The target is a DUF2769 domain-containing protein.

Target sequence: MAKVKDTPENLKICLQGNCDKCPSYPEGSGEGLYCARSKSKKPIERKGCNCPECPVWIDNGLSGMYYCIKGSAI

Starting nanobody, numbered sequentially along the chain: QVQLVESGGGLVQPGGSLRLSCAASGIESDYYDMGWYRQAPGKQRELVARSKDEDDKNYADSVKGRFTISRDNDKSTVYLQMNSLKPEDTAVYYCNIIEFDDEYDTAYYSWGQGTQVTVSS

All structures and outcomes described here are computed predictions, plausible but unverified by measurement.

The first candidate carries Ala107→Met in the binder's CDR3 loop. The starting design has no reliable placement on the target, so Ala107 has no contacts to describe. Once Ala107→Met is introduced, the predicted interaction weakens. The variant cannot be placed either, which leaves no structural explanation, and the starting sequence remains the working design.

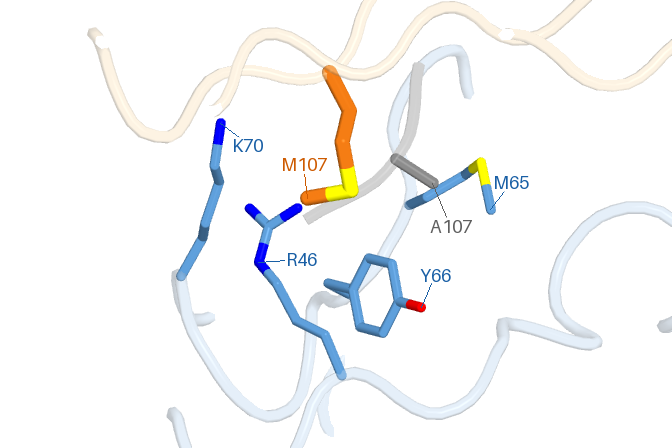
Ala107→Met near target Arg46, Met65, Tyr66 and Lys70, with the old binder laid onto the new pose, the old side chain in gray, the new one in orange and target residues in blue. The close-ups each come from a single predicted structure, whose polar contacts are dashed; the description keeps to bonds found in a majority of the models.

Next comes Tyr109→Asp, also in CDR3, where the old residue again has no assignable partner. The variant's computed affinity improves over the working design. The binder now takes a defined position, with its Asp109 against target Trp57. A smaller side chain may let the loop settle beside the tryptophan, although there is no earlier pose to check this against. The replacement is kept.

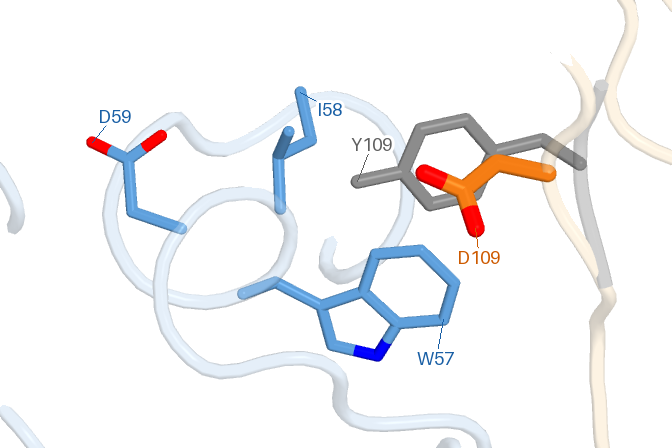
Tyr109→Asp with target Trp57, Ile58 and Asp59.

Ala107→His changes an alanine that now rests against target Pro52, Trp57 and Met65, its backbone hydrogen-bonded to that of target Ser63. In the presence of histidine, predicted binding appears diminished. The binder loses its defined position, probably because an imidazole ring does not fit where a methyl group sits so close to the target. Ala107 stays.

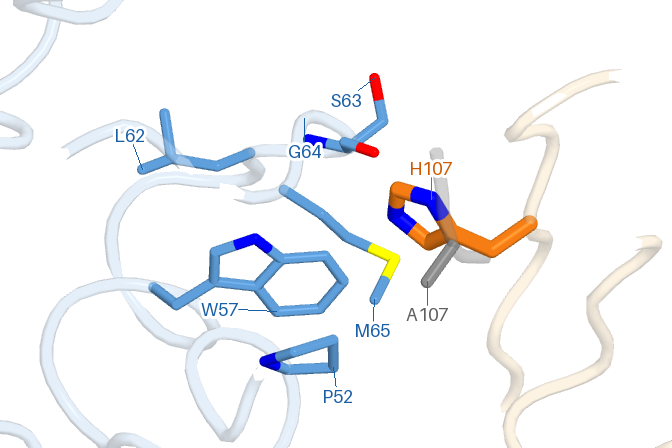
Ala107→His, laid onto the earlier design's pose, with target Pro52, Trp57, Ser63 and Met65.

Now consider Lys52→Tyr/Ile98→Tyr/Asp105→Asn. In the binder's CDR2, Lys52 forms a salt bridge with target Glu53, and in CDR3, Ile98 lies against target Pro52. Binder Asp105 forms salt bridges with target Arg46 and Lys70, leans on target Tyr66 and Lys70, and shares a backbone hydrogen bond with target Met65. These replacements are predicted to make the binder far less potent at binding than the working design. No reliable pose remains, and the candidate is dropped. Lost charge pairing and added bulk at position 98 are both plausible causes, which cannot be separated here.

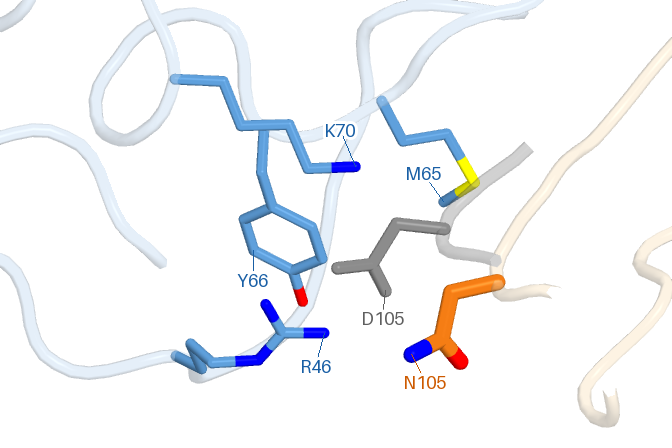
Asp105→Asn, laid onto the earlier design's pose, with target Arg46, Met65, Tyr66 and Lys70.

Lys52→Arg/Asn58→Asp/Asp105→Phe alters the same salt-bridging residues along with Asn58, a CDR2 residue with no lasting target contact. Once these are introduced, the modelled interaction weakens sharply. The binder cannot be placed with confidence, and the set is discarded. Arginine preserves the positive charge at position 52, so suspicion falls on the loss of Asp105, though either of the other replacements could contribute.

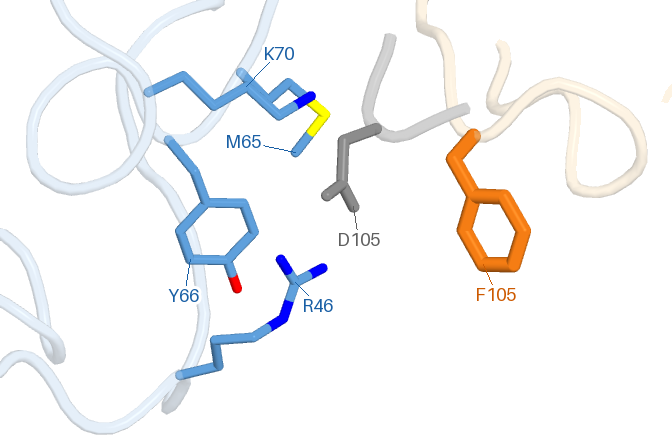
Asp105→Phe, laid onto the earlier design's pose, with target Arg46, Met65, Tyr66 and Lys70.

Asn58→Leu/Asp105→Thr again changes the noncontacting asparagine and the aspartate paired with target Arg46 and Lys70. In silico, affinity declines relative to the working design. The pose becomes uncertain, and neither replacement is kept. Since binder Lys52 is untouched this time, the simplest reading is that the carboxylate at position 105 matters: a neutral hydroxyl is a poor substitute beside positive charges.

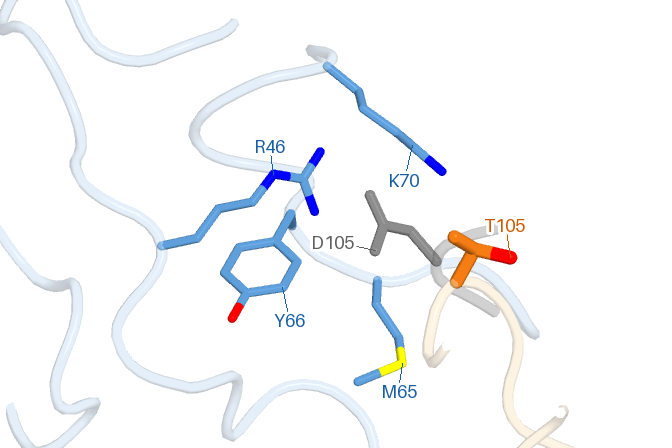
Asp105→Thr with target Arg46, Met65, Tyr66 and Lys70.

In Asp53→Ser/Phe100→Ile/Asp109→Gln, the binder's Asp53 has no steady partner, its Phe100 touches target Met65, and its Asp109 touches target Trp57. With these replacements present, predicted binding appears essentially unaffected. Ile100 meets target Pro52 as well as Met65, while Gln109 lies against target Trp57 and Ile58 and hydrogen-bonds to the backbone of target Leu62. Ser53 remains free. Binder Lys52 and Ile98 gain packing, but Ala107 loses touch with target Met65, and Tyr108 with target Ser63. Gains and losses may cancel, and the working design is unchanged.

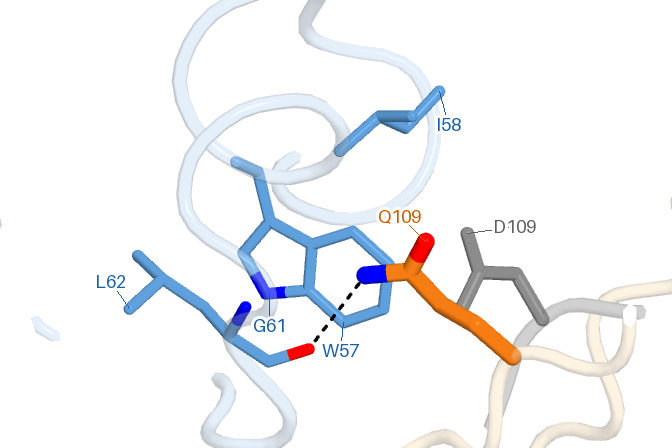
Asp109→Gln with target Trp57, Ile58, Gly61 and Leu62.

Phe100→Leu/Asp105→Gln/Asp109→Val replaces the CDR3 residues that meet target Met65, the Arg46 and Lys70 pair, and Trp57, respectively. The combination is expected to leave the binder less potent at binding. It yields no dependable pose and is set aside. Glutamine can form hydrogen bonds but not salt bridges, which fits a need for charge at position 105, although the accompanying replacements may share the blame.

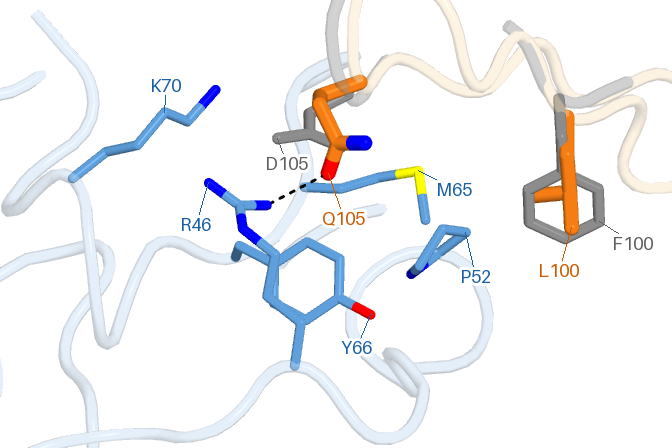
Asp105→Gln and Phe100→Leu with target Arg46, Pro52, Met65, Tyr66 and Lys70.

The next candidate is Asp33→Ile/Thr106→Leu/Asp109→Gln. Asp33, in CDR1, sits near the likewise negative target Glu53; Thr106 touches target Ser63, and Asp109 target Trp57. Once the set is introduced, the predicted interaction strengthens. Ile33 only grazes target Glu53, and Leu106 brushes target Ser63, Gly64 and Met65. Gln109 keeps the tryptophan contact and hydrogen-bonds to the backbone of target Leu62. Elsewhere, binder Phe100 gains target Pro52, and Tyr108 loses target Ser63. Relief of charge repulsion is an attractive explanation, since Gln109 also appears in an earlier candidate with no net gain, but no replacement is isolated. All three enter the working design.

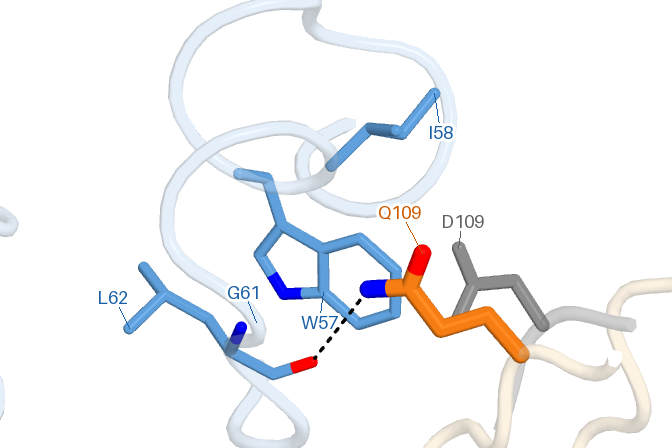
Asp109→Gln with target Trp57, Ile58, Gly61 and Leu62.

Arg50→His/Asp105→Phe changes a CDR2 arginine lying against target Glu53 and the aspartate that pairs with target Arg46 and Lys70. Computed affinity falls below that of the working design. Here a pose survives, so we can see what is lost. His50 makes no steady contact. Phe105 keeps the backbone bond to target Met65 and rests on target Arg46 and Tyr66, but the salt bridges are gone. Aromatic packing apparently cannot make up for the combined losses, and both replacements are dropped.

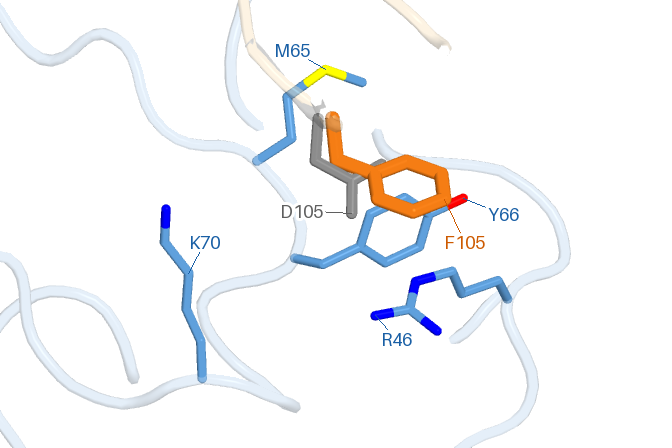
Asp105→Phe with target Arg46, Met65, Tyr66 and Lys70.

Asp30→Ser/Asp102→Tyr replaces aspartates in CDR1 and CDR3, neither of which consistently touches the target. In the presence of this pair, modelled binding appears enhanced. Ser30 still has no partner, while Tyr102 reaches target Met65. Aromatic rings pack well against methionine, so this contact may account for the gain, though reduced negative charge could also help. Both replacements are carried forward.

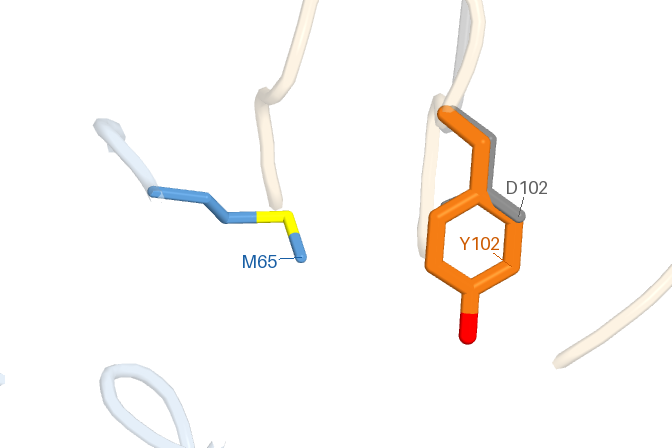
Asp102→Tyr with target Met65.

Lys57→Phe changes a CDR2 residue with no lasting target contact. The prediction leaves the binder about as potent at binding as the working design. Phenylalanine finds no partner either, which probably explains why so different a side chain matters so little. Lys57 is retained.

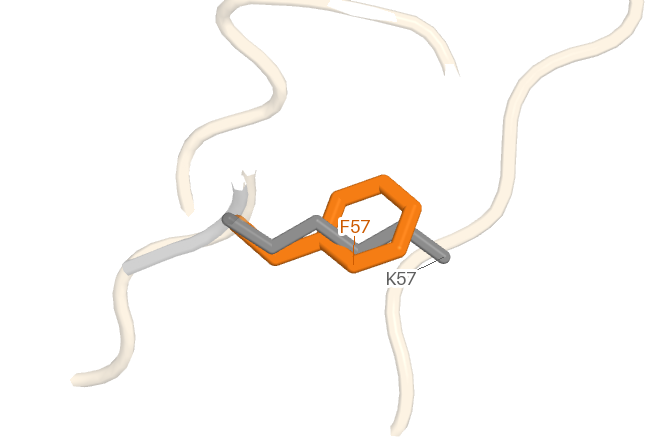
Lys57→Phe, with no target residue close enough to be drawn.

Ala107→Tyr returns to the alanine that lies against target Pro52 and Trp57 and pairs its backbone with target Ser63. Once tyrosine is introduced, the predicted interaction weakens greatly. No reliable pose is found, and the candidate is rejected. As with histidine, the ring likely pushes the loop too far away for the backbones to pair.

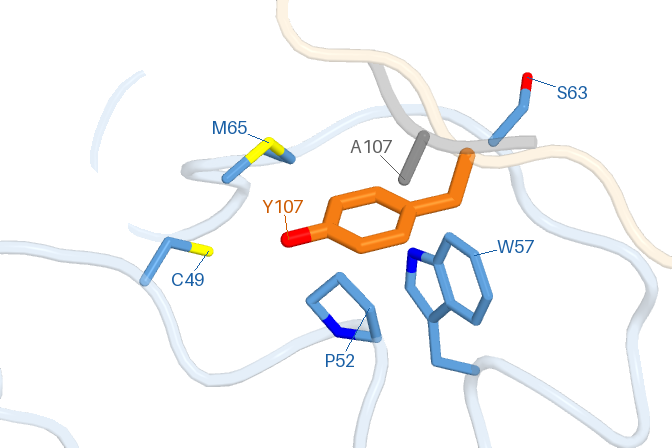
Ala107→Tyr with target Cys49, Pro52, Trp57, Ser63 and Met65.

Ala107→Asn puts a more modest, polar side chain in place of the same methyl group beside target Pro52 and Trp57. In silico, affinity declines steeply relative to the working design. The binder again has no settled position, and alanine stays. Besides needing more room, an amide would probably have to shed water against a largely nonpolar surface.

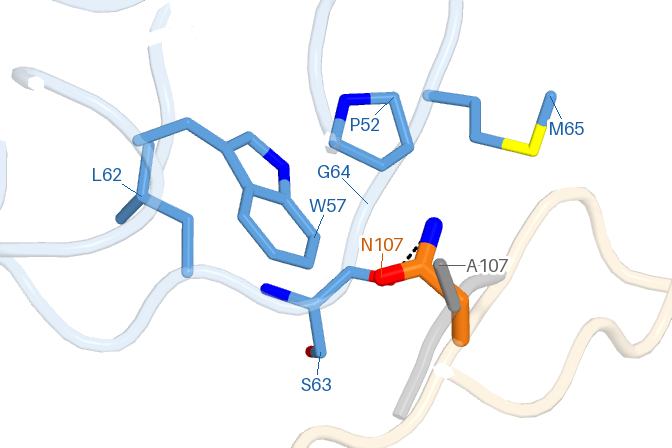
Ala107→Asn with target Pro52, Trp57 and Leu62 through Met65.

Tyr104→Asp/Ala107→Thr changes that closely packed alanine together with a CDR3 tyrosine that only skims target Lys70. With both present, predicted binding appears greatly diminished. The pose is lost, and the pair is discarded. Crowding by the branched threonine would agree with the other results at position 107, but an effect of Asp104 cannot be excluded.

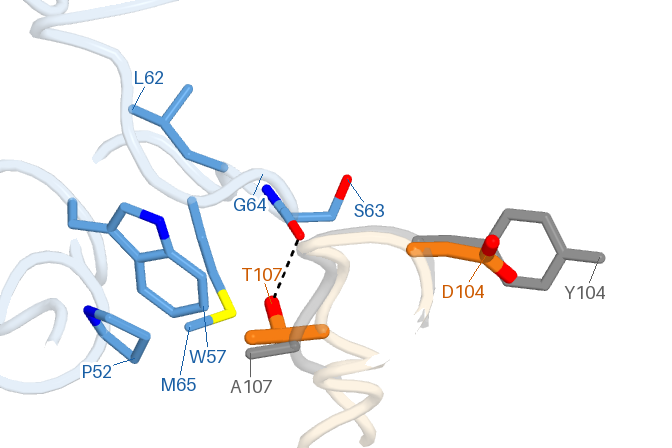
Tyr104→Asp/Ala107→Thr with target Pro52, Trp57 and Leu62 through Met65.

Asp101→Tyr replaces a CDR3 residue without a steady target partner. It is predicted to render the binder more potent at binding than the working design. Tyr101 makes no lasting contact itself, although binder Tyr108 regains its contact with target Ser63. Direct contacts at position 101 do not explain the gain; an indirect effect on loop shape or charge is possible. The replacement is kept.

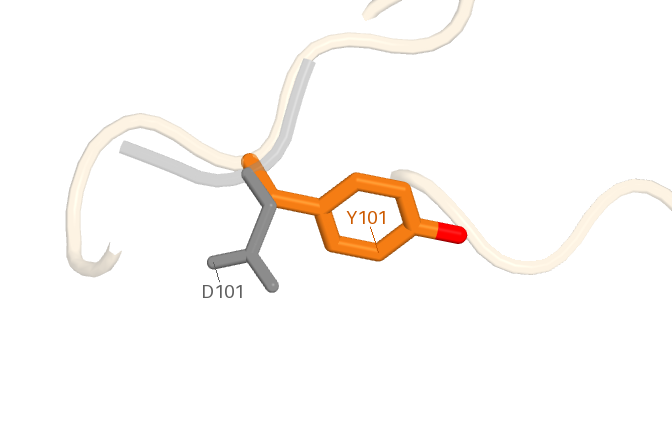
Asp101→Tyr, with no target residue close enough to be drawn.

Lys57→Phe is now made in the updated working design, where the lysine still has no target partner. Once it is introduced, the modelled interaction persists essentially unaltered. Phe57 stays out of contact, while binder Ile33 settles against target Glu53 and Gln109 loses its hydrogen bond to target Leu62. These shifts may offset each other, and the replacement is not adopted.

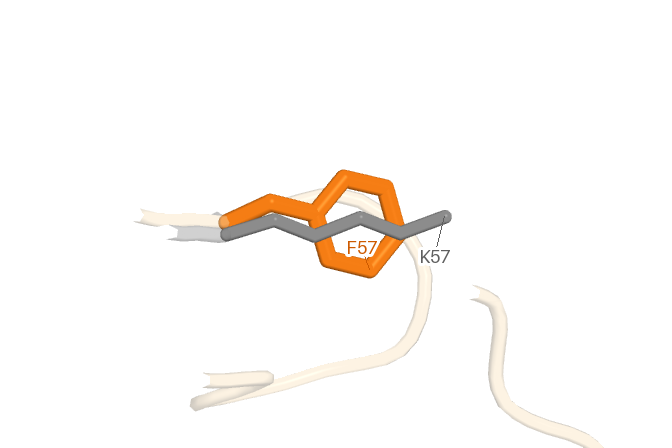
Lys57→Phe in the updated design, with no target residue near enough to be drawn.

The best design is therefore the starting nanobody with Asp30→Ser/Asp33→Ile/Asp101→Tyr/Asp102→Tyr/Thr106→Leu/Tyr109→Gln. Its predicted binding is far better than that of the start, and its interface is modelled with moderate confidence.

Final sequence: QVQLVESGGGLVQPGGSLRLSCAASGIESSYYIMGWYRQAPGKQRELVARSKDEDDKNYADSVKGRFTISRDNDKSTVYLQMNSLKPEDTAVYYCNIIEFYYEYDLAYQSWGQGTQVTVSS

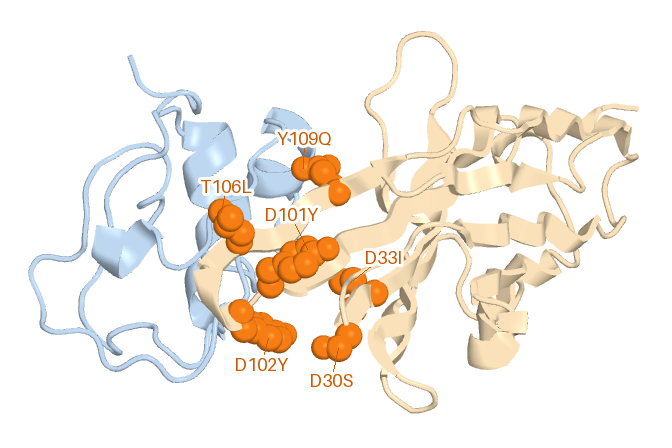
The whole final complex, with the target in pale blue, the binder in pale orange and side chains that differ from the start as orange spheres.

Against this target, the predictions favor a CDR3 that pairs its backbone with the target loop at Ser63 and Met65 while covering the neighboring nonpolar surface. Binder position 107 is best left as alanine, small enough to fit against target Pro52 and Trp57. Position 105 appears to need aspartate opposite target Arg46 and Lys70: every candidate lacking it fares worse, though none changes it alone.

Around these positions, the favored side chains are hydrophobic or aromatic: Ile98 on target Pro52 and Trp57, Phe100 on target Pro52 and Met65, Tyr102 on target Met65, and framework Tyr37 and Trp111 on target Ile58. Glutamine suits position 109, where it can lie on target Trp57 and reach the backbone of target Leu62, and tyrosine is favored at 101 despite having no steady contact. Facing target Glu53, the preferred design keeps positive Arg50 and Lys52 and has a neutral residue at 33. The predictions argue against larger or polar side chains at 107, against giving up the salt bridges and, more tentatively, against placing an acidic side chain beside target Glu53.